Nanobody edits against a plasmid maintenance system killer protein

The target was the plasmid maintenance system killer from Hyphomicrobiales.

Target sequence: MIKTFKHQGLYELFYEGATAKIDKKMHARIIVRLDRLEQVASISELNLPGYDFHSLKGFKPTRYTIHVNGPWCITFEIEDGDVYNVDFEQYH

Starting nanobody, numbered sequentially along the chain: QVQLQESGGGLVQAGGSLRVSCAASGRDFSKYSMAWFRQAPGKEREFLAAMDRDGKTDYGDSVRGRFTISRDYAKNSVDLQLDGLRPEDTAVYYCAATRLVGLSSGAEDFAYWGQGTQVTVSS

The two are predicted to dock like this:
């Protein structure tokens, strides 16, 4: 289950299905990705085409990333099947 | 918690008919788009039919005119009527759901999947 968000636009997309804080062109991809994160039982389930799932260097606890569109990624931490501190960040 | 479960698969003769059903539980899917896909051994998963929350439908070209999707909102279920079956329709049939608005035919747009039901068409 997703327990916490760092990004209010992701929170709004997940619970309300819409937000003014993120470009509408990305909403569909984000919604599907958040719904998959909610269901995750094992992180290997995120090795999907177009997700570019991997860990980020230098974080404790480990942070992971999945790609959304262009430089935009969803980042998060996982503990005991629960997802924490879900954020929406730019990476190059 | 959220579960899609297919049933109604089996063995049928060519030219025959079969009805596969998908029971949804753990969530009210009335505002979701529901779809059917199939996958034969060694092939990619193929889109068959979808119905959005407003009852609008779309069909894959290979099954248009032969397959009919329907929903029972009271039972939280979606069915696919398979008519005019051919040996090449032999596959595992999967139910899927998405909360995305509108019709989608790409598997990547669906976050919820069932385990599948086998349909085998003999000649």
């Amino acid at each position: 289950m997703i327990k916490t968000f760092k990004h209010q636009g992701l929170y709004e997309l997940f619970y309300e299905g819409a937000t003014a804080k993120i470009d509408k062109k990305m909403h569909a991809r984000i919604i599907v990705r958040l719904d998959r994160l909610e269901q995750v039982a094992s992180i290997s389930e995120l090795n999907l085409p177009g997700y570019d799932f991997h860990s980020l260097k230098g974080f404790k606890p480990t942070r992971y990333t999945i790609h959304v569109n262009g430089p935009w990624c969803i980042t998060f931490e996982i503990e005991d099947g629960d997802v924490y501190n879900v954020d929406f960040e730019q990476y190059h | 918690q959220v579960q899609l479960q297919e049933s109604g698969g089996g063995l049928v003769q060519a030219g025959g008919s079969l009805r596969v059903s998908c029971a949804a539980s753990g969530r009210d899917f009335s505002k979701y788009s529901m779809a059917w896909f199939r996958q034969a051994p060694g092939k990619e998963r193929e889109f068959l039919a979808a119905m959005d929350r407003d009852g609008k439908t779309d069909y894959g070209d290979s099954v248009r005119g032969r397959f009919t999707i329907s929903r029972d909102y009271a039972k939280n279920s979606v069915d696919l009527q398979l008519d005019g079956l051919r040996p090449e329709d032999t596959a595992v049939y999967y139910c899927a759901a998405t909360r995305l608005v509108g019709l989608s035919s790409g598997a990547e747009d669906f976050a919820y999947w069932g385990q599948g039901t086998q349909v085998t068409v003999s000649s």

None of these binders was made or tested, so every structure and binding effect is a prediction.

1. Let's begin in the nanobody's CDR3 loop, with Arg99Lys. Arg99 formed a salt bridge with the target's Asp35, hydrogen-bonded to the backbone of Phe14, and packed against Ile31 and Asp35. The variant ranked far below the starting design, which remained the incumbent. No reliable binding mode emerged. Lysine kept the positive charge, but its single amino group probably could not replace arginine's broad guanidinium group, which can donate hydrogen bonds in several directions at once.

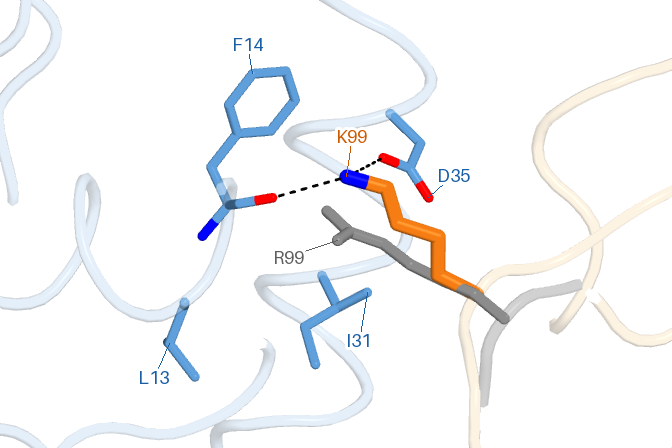
Arg99Lys near the target's Leu13, Phe14, Ile31 and Asp35, with the old side chain gray, the new one orange and target residues blue. The close-ups each come from a single predicted structure, whose polar contacts are dashed; the discussion ignores those that don't recur across predictions.

2. Next door was Leu100Phe. The binder's leucine rested on Ala28, Ile31 and Val32, a hydrophobic patch on a target helix. Predicted binding was much weaker, and the edit was dropped. The complex could not be modelled with confidence. Phenylalanine is hydrophobic too, so the likely trouble was fitting a rigid ring against that helix.

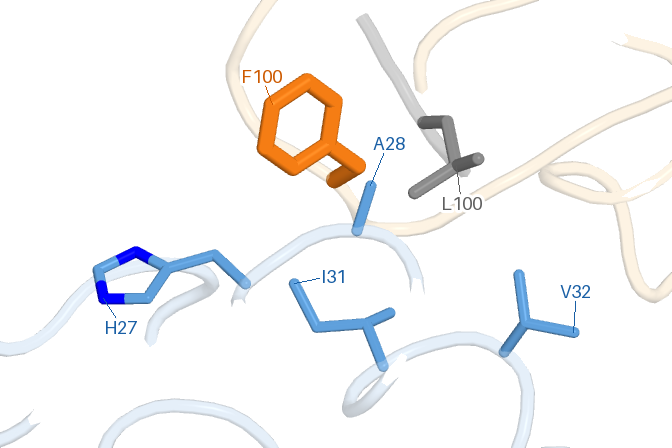
Leu100Phe beside the target's His27, Ala28, Ile31 and Val32.

3. Further along CDR3 came Tyr112His, replacing a ring that lay against the target's Asp35 and Gln39. This variant underperformed badly in silico and was set aside. Its placement on the target was uncertain. Histidine's smaller, more polar ring may have offered too little packing surface.

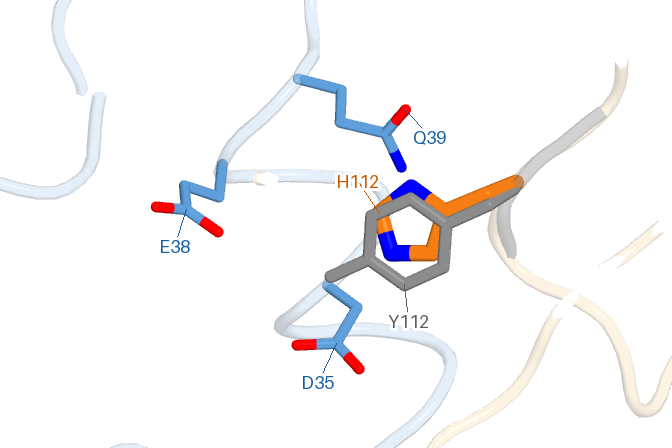
Tyr112His laid onto the incumbent's pose, with the target's Asp35, Glu38 and Gln39.

4. Leu100Ile rearranged the side chain that touched the target's Ala28, Ile31 and Val32, without changing its size. It was a far poorer predicted binder, so leucine stayed. Isoleucine reached only Ala28. Notice that it branches right beside the backbone, where its bulk may have kept the loop from settling onto the helix.

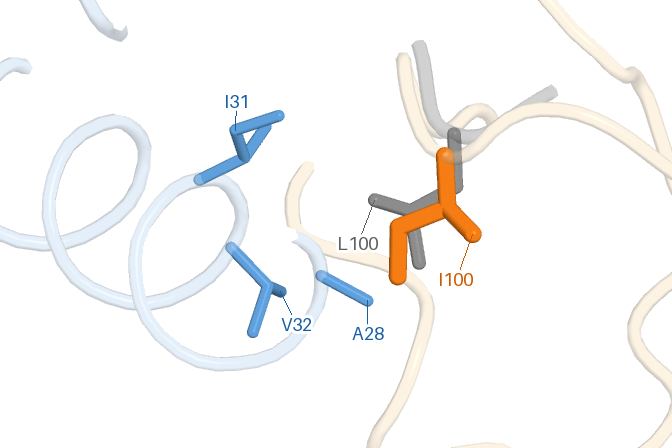
Leu100Ile with the target's Ala28, Ile31 and Val32.

5. Arg99Asp reversed the charge of the residue that engaged the target's Asp35 and Phe14 backbone. The variant ranked much lower than the incumbent, and no dependable complex was obtained. A short, acidic side chain would be expected to repel Asp35 and has no hydrogen to donate to a backbone carbonyl.

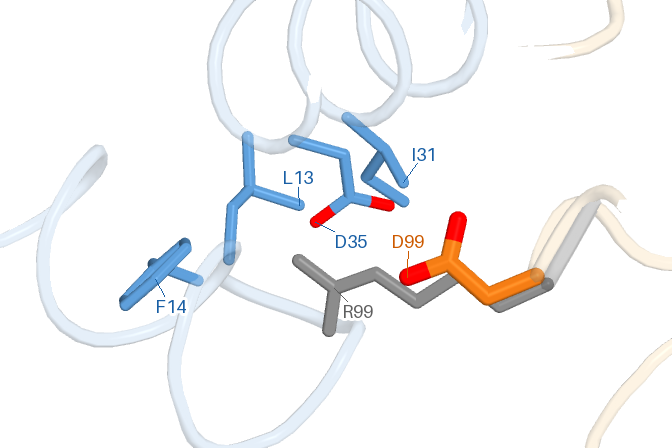
Arg99Asp overlaid on the incumbent's pose, near the target's Leu13, Phe14, Ile31 and Asp35.

6. With Leu100Arg, a long, charged side chain replaced the leucine on the target's Ala28, Ile31 and Val32. Predicted binding fell sharply, and the incumbent stood. The binder found no convincing position, plausibly because this nonpolar patch offered neither room for arginine nor a partner for its charge.

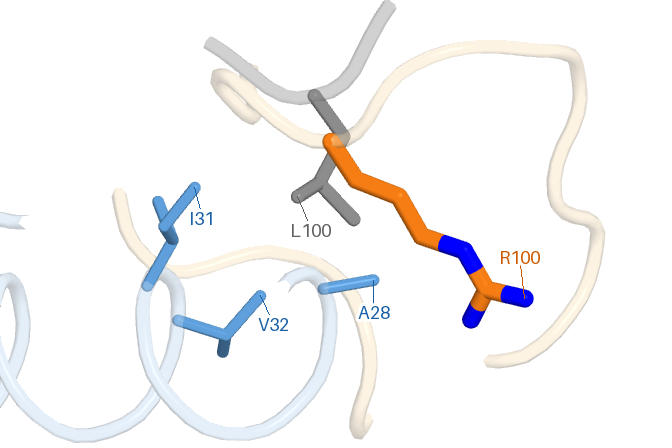
Leu100Arg facing the target's Ala28, Ile31 and Val32.

7. Tyr112Trp changed the aromatic residue lying on the target's Asp35 and Gln39. The variant outperformed the starting design in silico and became the incumbent. Trp112 packed on Asp35, though the Gln39 contact was not seen in this model. The contacts alone did not explain the gain; perhaps the broader indole ring covered the helix surface better.

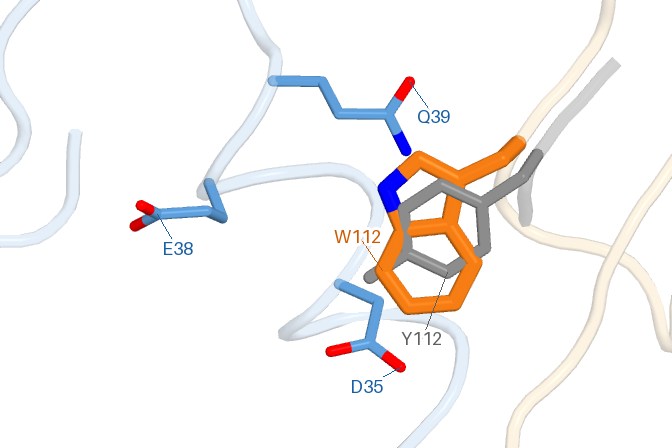
Tyr112Trp alongside the target's Asp35, Glu38 and Gln39.

8. On that Trp112 background came Ala111Leu. This CDR3 alanine packed on the target's Asp35, while its backbone hydrogen-bonded to Gln39. The variant was expected to be a much weaker binder and was discarded. It gave no trustworthy pose. Where the main chain approaches the target so closely, leucine probably needed more space than there was.

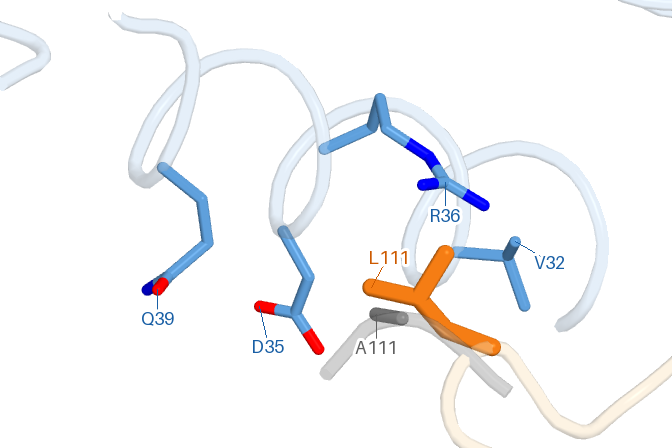
Ala111Leu among the target's Val32, Asp35, Arg36 and Gln39.

9. Asp109Glu lengthened an acidic CDR3 residue that only grazed the target's Val32. It ranked far lower, so aspartate was kept. The binding mode became uncertain, which such a light contact did not explain. One possibility is that aspartate helped hold the loop in shape.

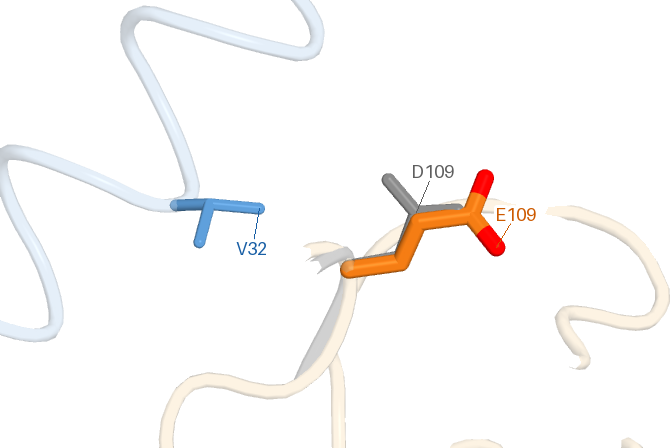
Asp109Glu superimposed on the incumbent's pose, next to the target's Val32.

10. Arg99Gly removed the side chain that spanned the target's Phe14, Ile31 and Asp35. In silico, the variant fell far short of the incumbent. No well-defined complex was predicted. Glycine could supply neither the salt bridge nor the packing, and it may also have loosened CDR3.

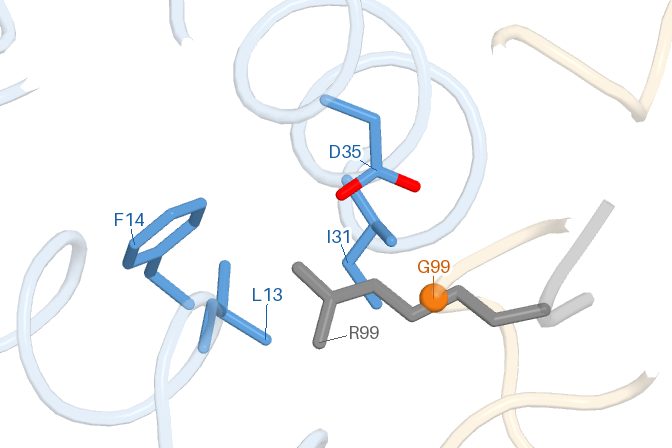
Arg99Gly with the target's Leu13, Phe14, Ile31 and Asp35.

11. Arg99Ser put a small hydroxyl side chain in place of the arginine paired with the target's Asp35. Predicted binding was far weaker, and arginine stayed. Ser99 did hydrogen-bond to Asp35, but the salt bridge, the packing and the bond to Phe14 were gone. Simply reaching Asp35 was apparently not enough.

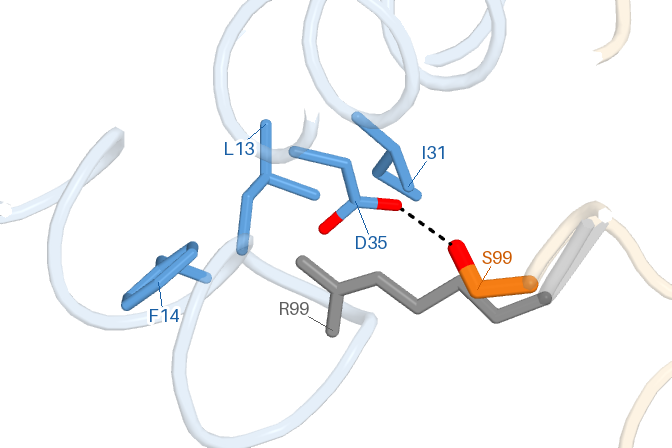
Arg99Ser near the target's Leu13, Phe14, Ile31 and Asp35.

12. Over in CDR2, Asp58Glu altered a residue with no consistent target contact. The variant ranked about level with the incumbent and was not carried forward. Glu58 also stayed clear of the target, which probably explained why the extra length mattered so little.

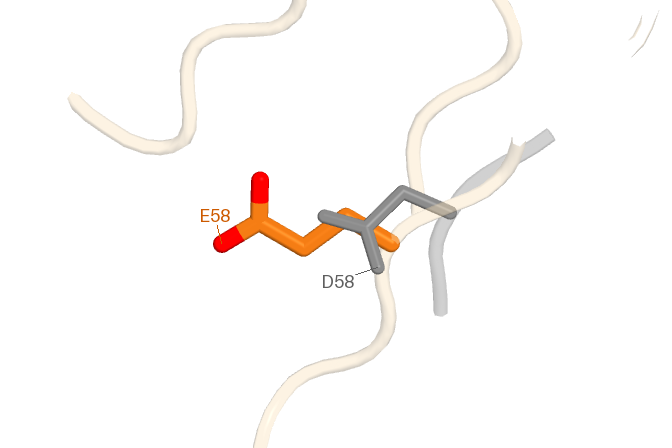
Asp58Glu, with no target residue close enough to be drawn.

13. Back in CDR3, Arg99Tyr exchanged the partner of the target's Asp35 and Phe14 for an aromatic residue. The result was a much poorer predicted binder, without a reliable pose, and it was dropped. Tyrosine has bulk and a hydrogen-bond donor, but it presumably missed arginine's charge and flexible reach.

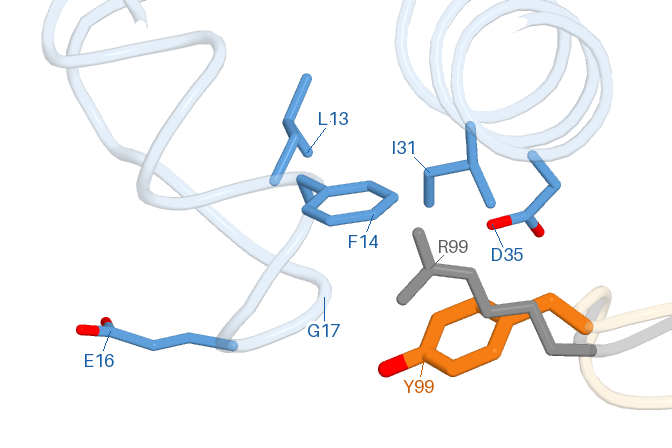
Arg99Tyr laid onto the incumbent's pose, with the target's Leu13, Phe14, Glu16, Gly17, Ile31 and Asp35.

14. Leu100Phe came up again, now alongside Trp112, replacing the leucine on the target's Ala28, Ile31 and Val32. It underperformed the incumbent by a wide margin and was not kept. As before, the complex was uncertain, suggesting that the ring fitted poorly with either aromatic residue at position 112.

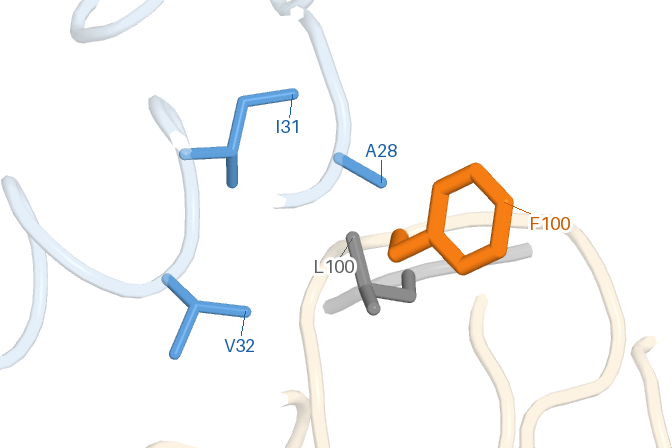
Leu100Phe against the target's Ala28, Ile31 and Val32.

15. Leu100Ala trimmed that same side chain, which touched the target's Ala28, Ile31 and Val32, to a methyl group. Predicted binding was stronger, and this variant, carrying Leu100Ala/Tyr112Trp, became the incumbent. Ala100 still packed on Ala28 and Ile31 but no longer reached Val32. So why would less contact help? Taken with phenylalanine, isoleucine and arginine, the result suggested a cramped site that tolerated leucine but let the loop sit more comfortably with alanine.

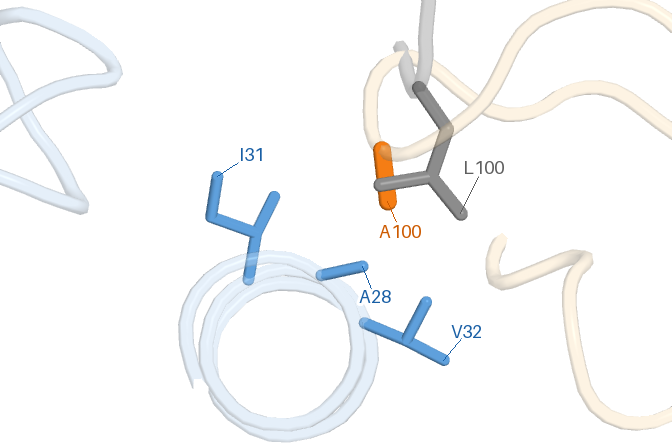
Leu100Ala beside the target's Ala28, Ile31 and Val32.

16. Phe110Leu changed a CDR3 residue whose backbone hydrogen-bonded to the target's Arg36. The variant ranked far lower, so phenylalanine remained. No credible binding mode was found. Leucine has the same backbone atoms, so that bond alone could not explain the loss; the ring may have supported the loop from within the nanobody.

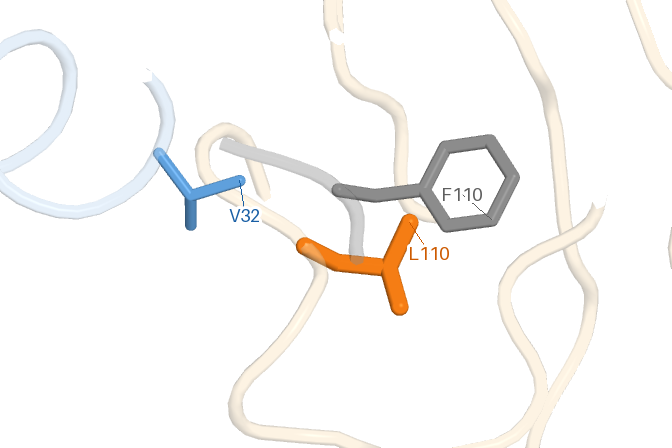
Phe110Leu shown with the target's Val32.

17. Arg99Val placed a short, branched hydrocarbon where arginine had touched the target's Phe14, Ile31 and Asp35. It was expected to bind much more weakly and was set aside. Its pose was unresolved. Valine might suit Ile31, but its side chain could provide neither polar interaction.

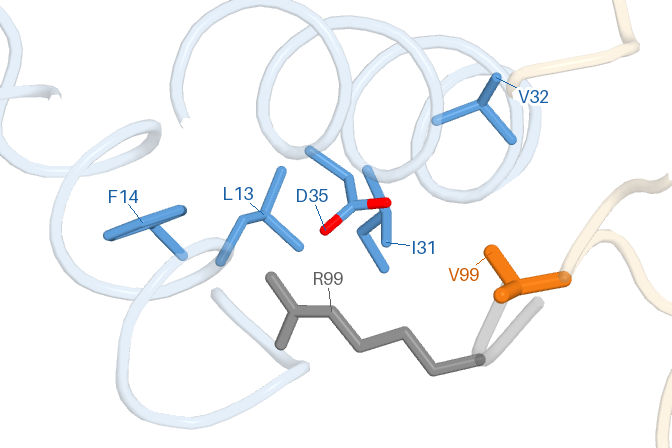
Arg99Val among the target's Leu13, Phe14, Ile31, Val32 and Asp35.

18. Arg99Asn offered a neutral amide in place of the group linking the target's Asp35 and Phe14 backbone. The incumbent stayed well ahead in silico, and the variant could not be placed with any certainty. Asparagine can donate hydrogen bonds, but it probably lacked both the length and the charge this site called for.

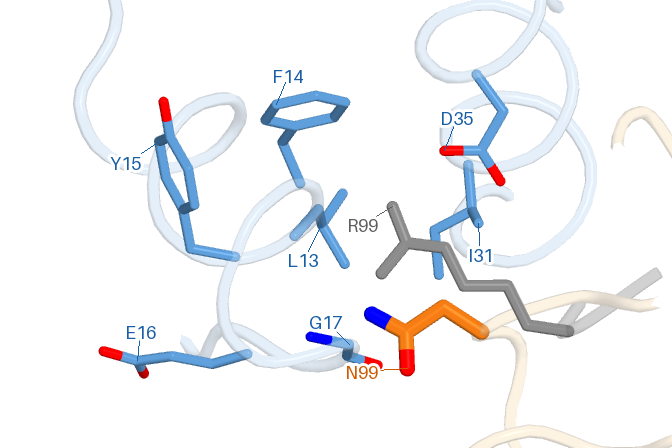
Arg99Asn near the target's Leu13, Phe14, Tyr15, Glu16, Gly17, Ile31 and Asp35.

19. Asp109Tyr introduced an aromatic ring where the binder's aspartate had just brushed the target's Val32. Predicted binding was much weaker, and the edit was dropped. Tyr109 gained packing on Ala28, but Ala100 lost Ile31, and Ala111 lost Val32 and Asp35. The new contact seemed to come at the cost of shifting the loop. Since glutamate had also fared poorly, aspartate's compact shape may have mattered here.

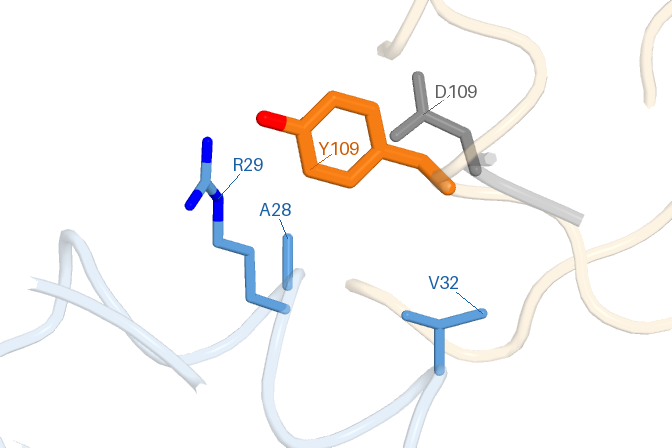
Asp109Tyr with the target's Ala28, Arg29 and Val32.

The best design overall was therefore Leu100Ala/Tyr112Trp, a better predicted binder than the starting nanobody, with a confidently modelled interface. In that final model, Trp112 packed on Gln39 as well as Asp35.

Final sequence: QVQLQESGGGLVQAGGSLRVSCAASGRDFSKYSMAWFRQAPGKEREFLAAMDRDGKTDYGDSVRGRFTISRDYAKNSVDLQLDGLRPEDTAVYYCAATRAVGLSSGAEDFAWWGQGTQVTVSS

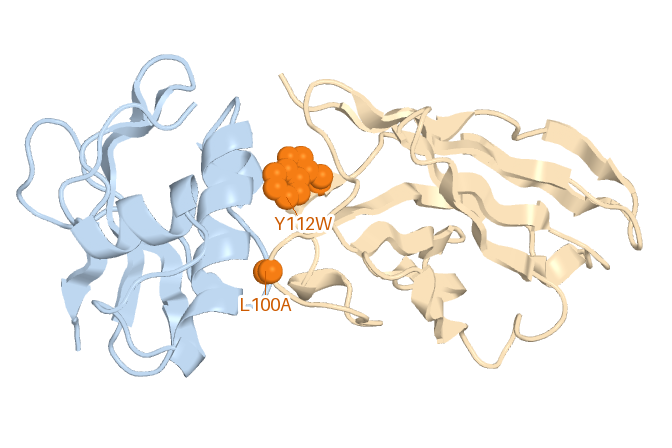
The whole final complex, with the target pale blue, the binder pale orange and the changed side chains, Ala100 and Trp112, as orange spheres.

So what does this target want? The predictions favor a CDR3 lying closely along the helical surface from Ala28 to Gln39, anchored by the binder's Arg99. That arginine paired with Asp35, packed on Ile31 and bonded to the Phe14 backbone, and no replacement tried came close, even lysine. They favor small side chains at binder positions 100 and 111, with Ala100 on Ala28 and Ile31, and Ala111 on Val32 and Asp35. At position 112 they favor a large aromatic ring, tryptophan over tyrosine and both well over histidine.

They also favor keeping Asp109 and Phe110, and preserving the hydrogen bonds from the backbones of the binder's Phe110 and Ala111 to the target's Arg36 and Gln39. What they disfavor is replacing Arg99, adding bulk at 109 or 111, or putting an aromatic, charged or beta-branched side chain at 100.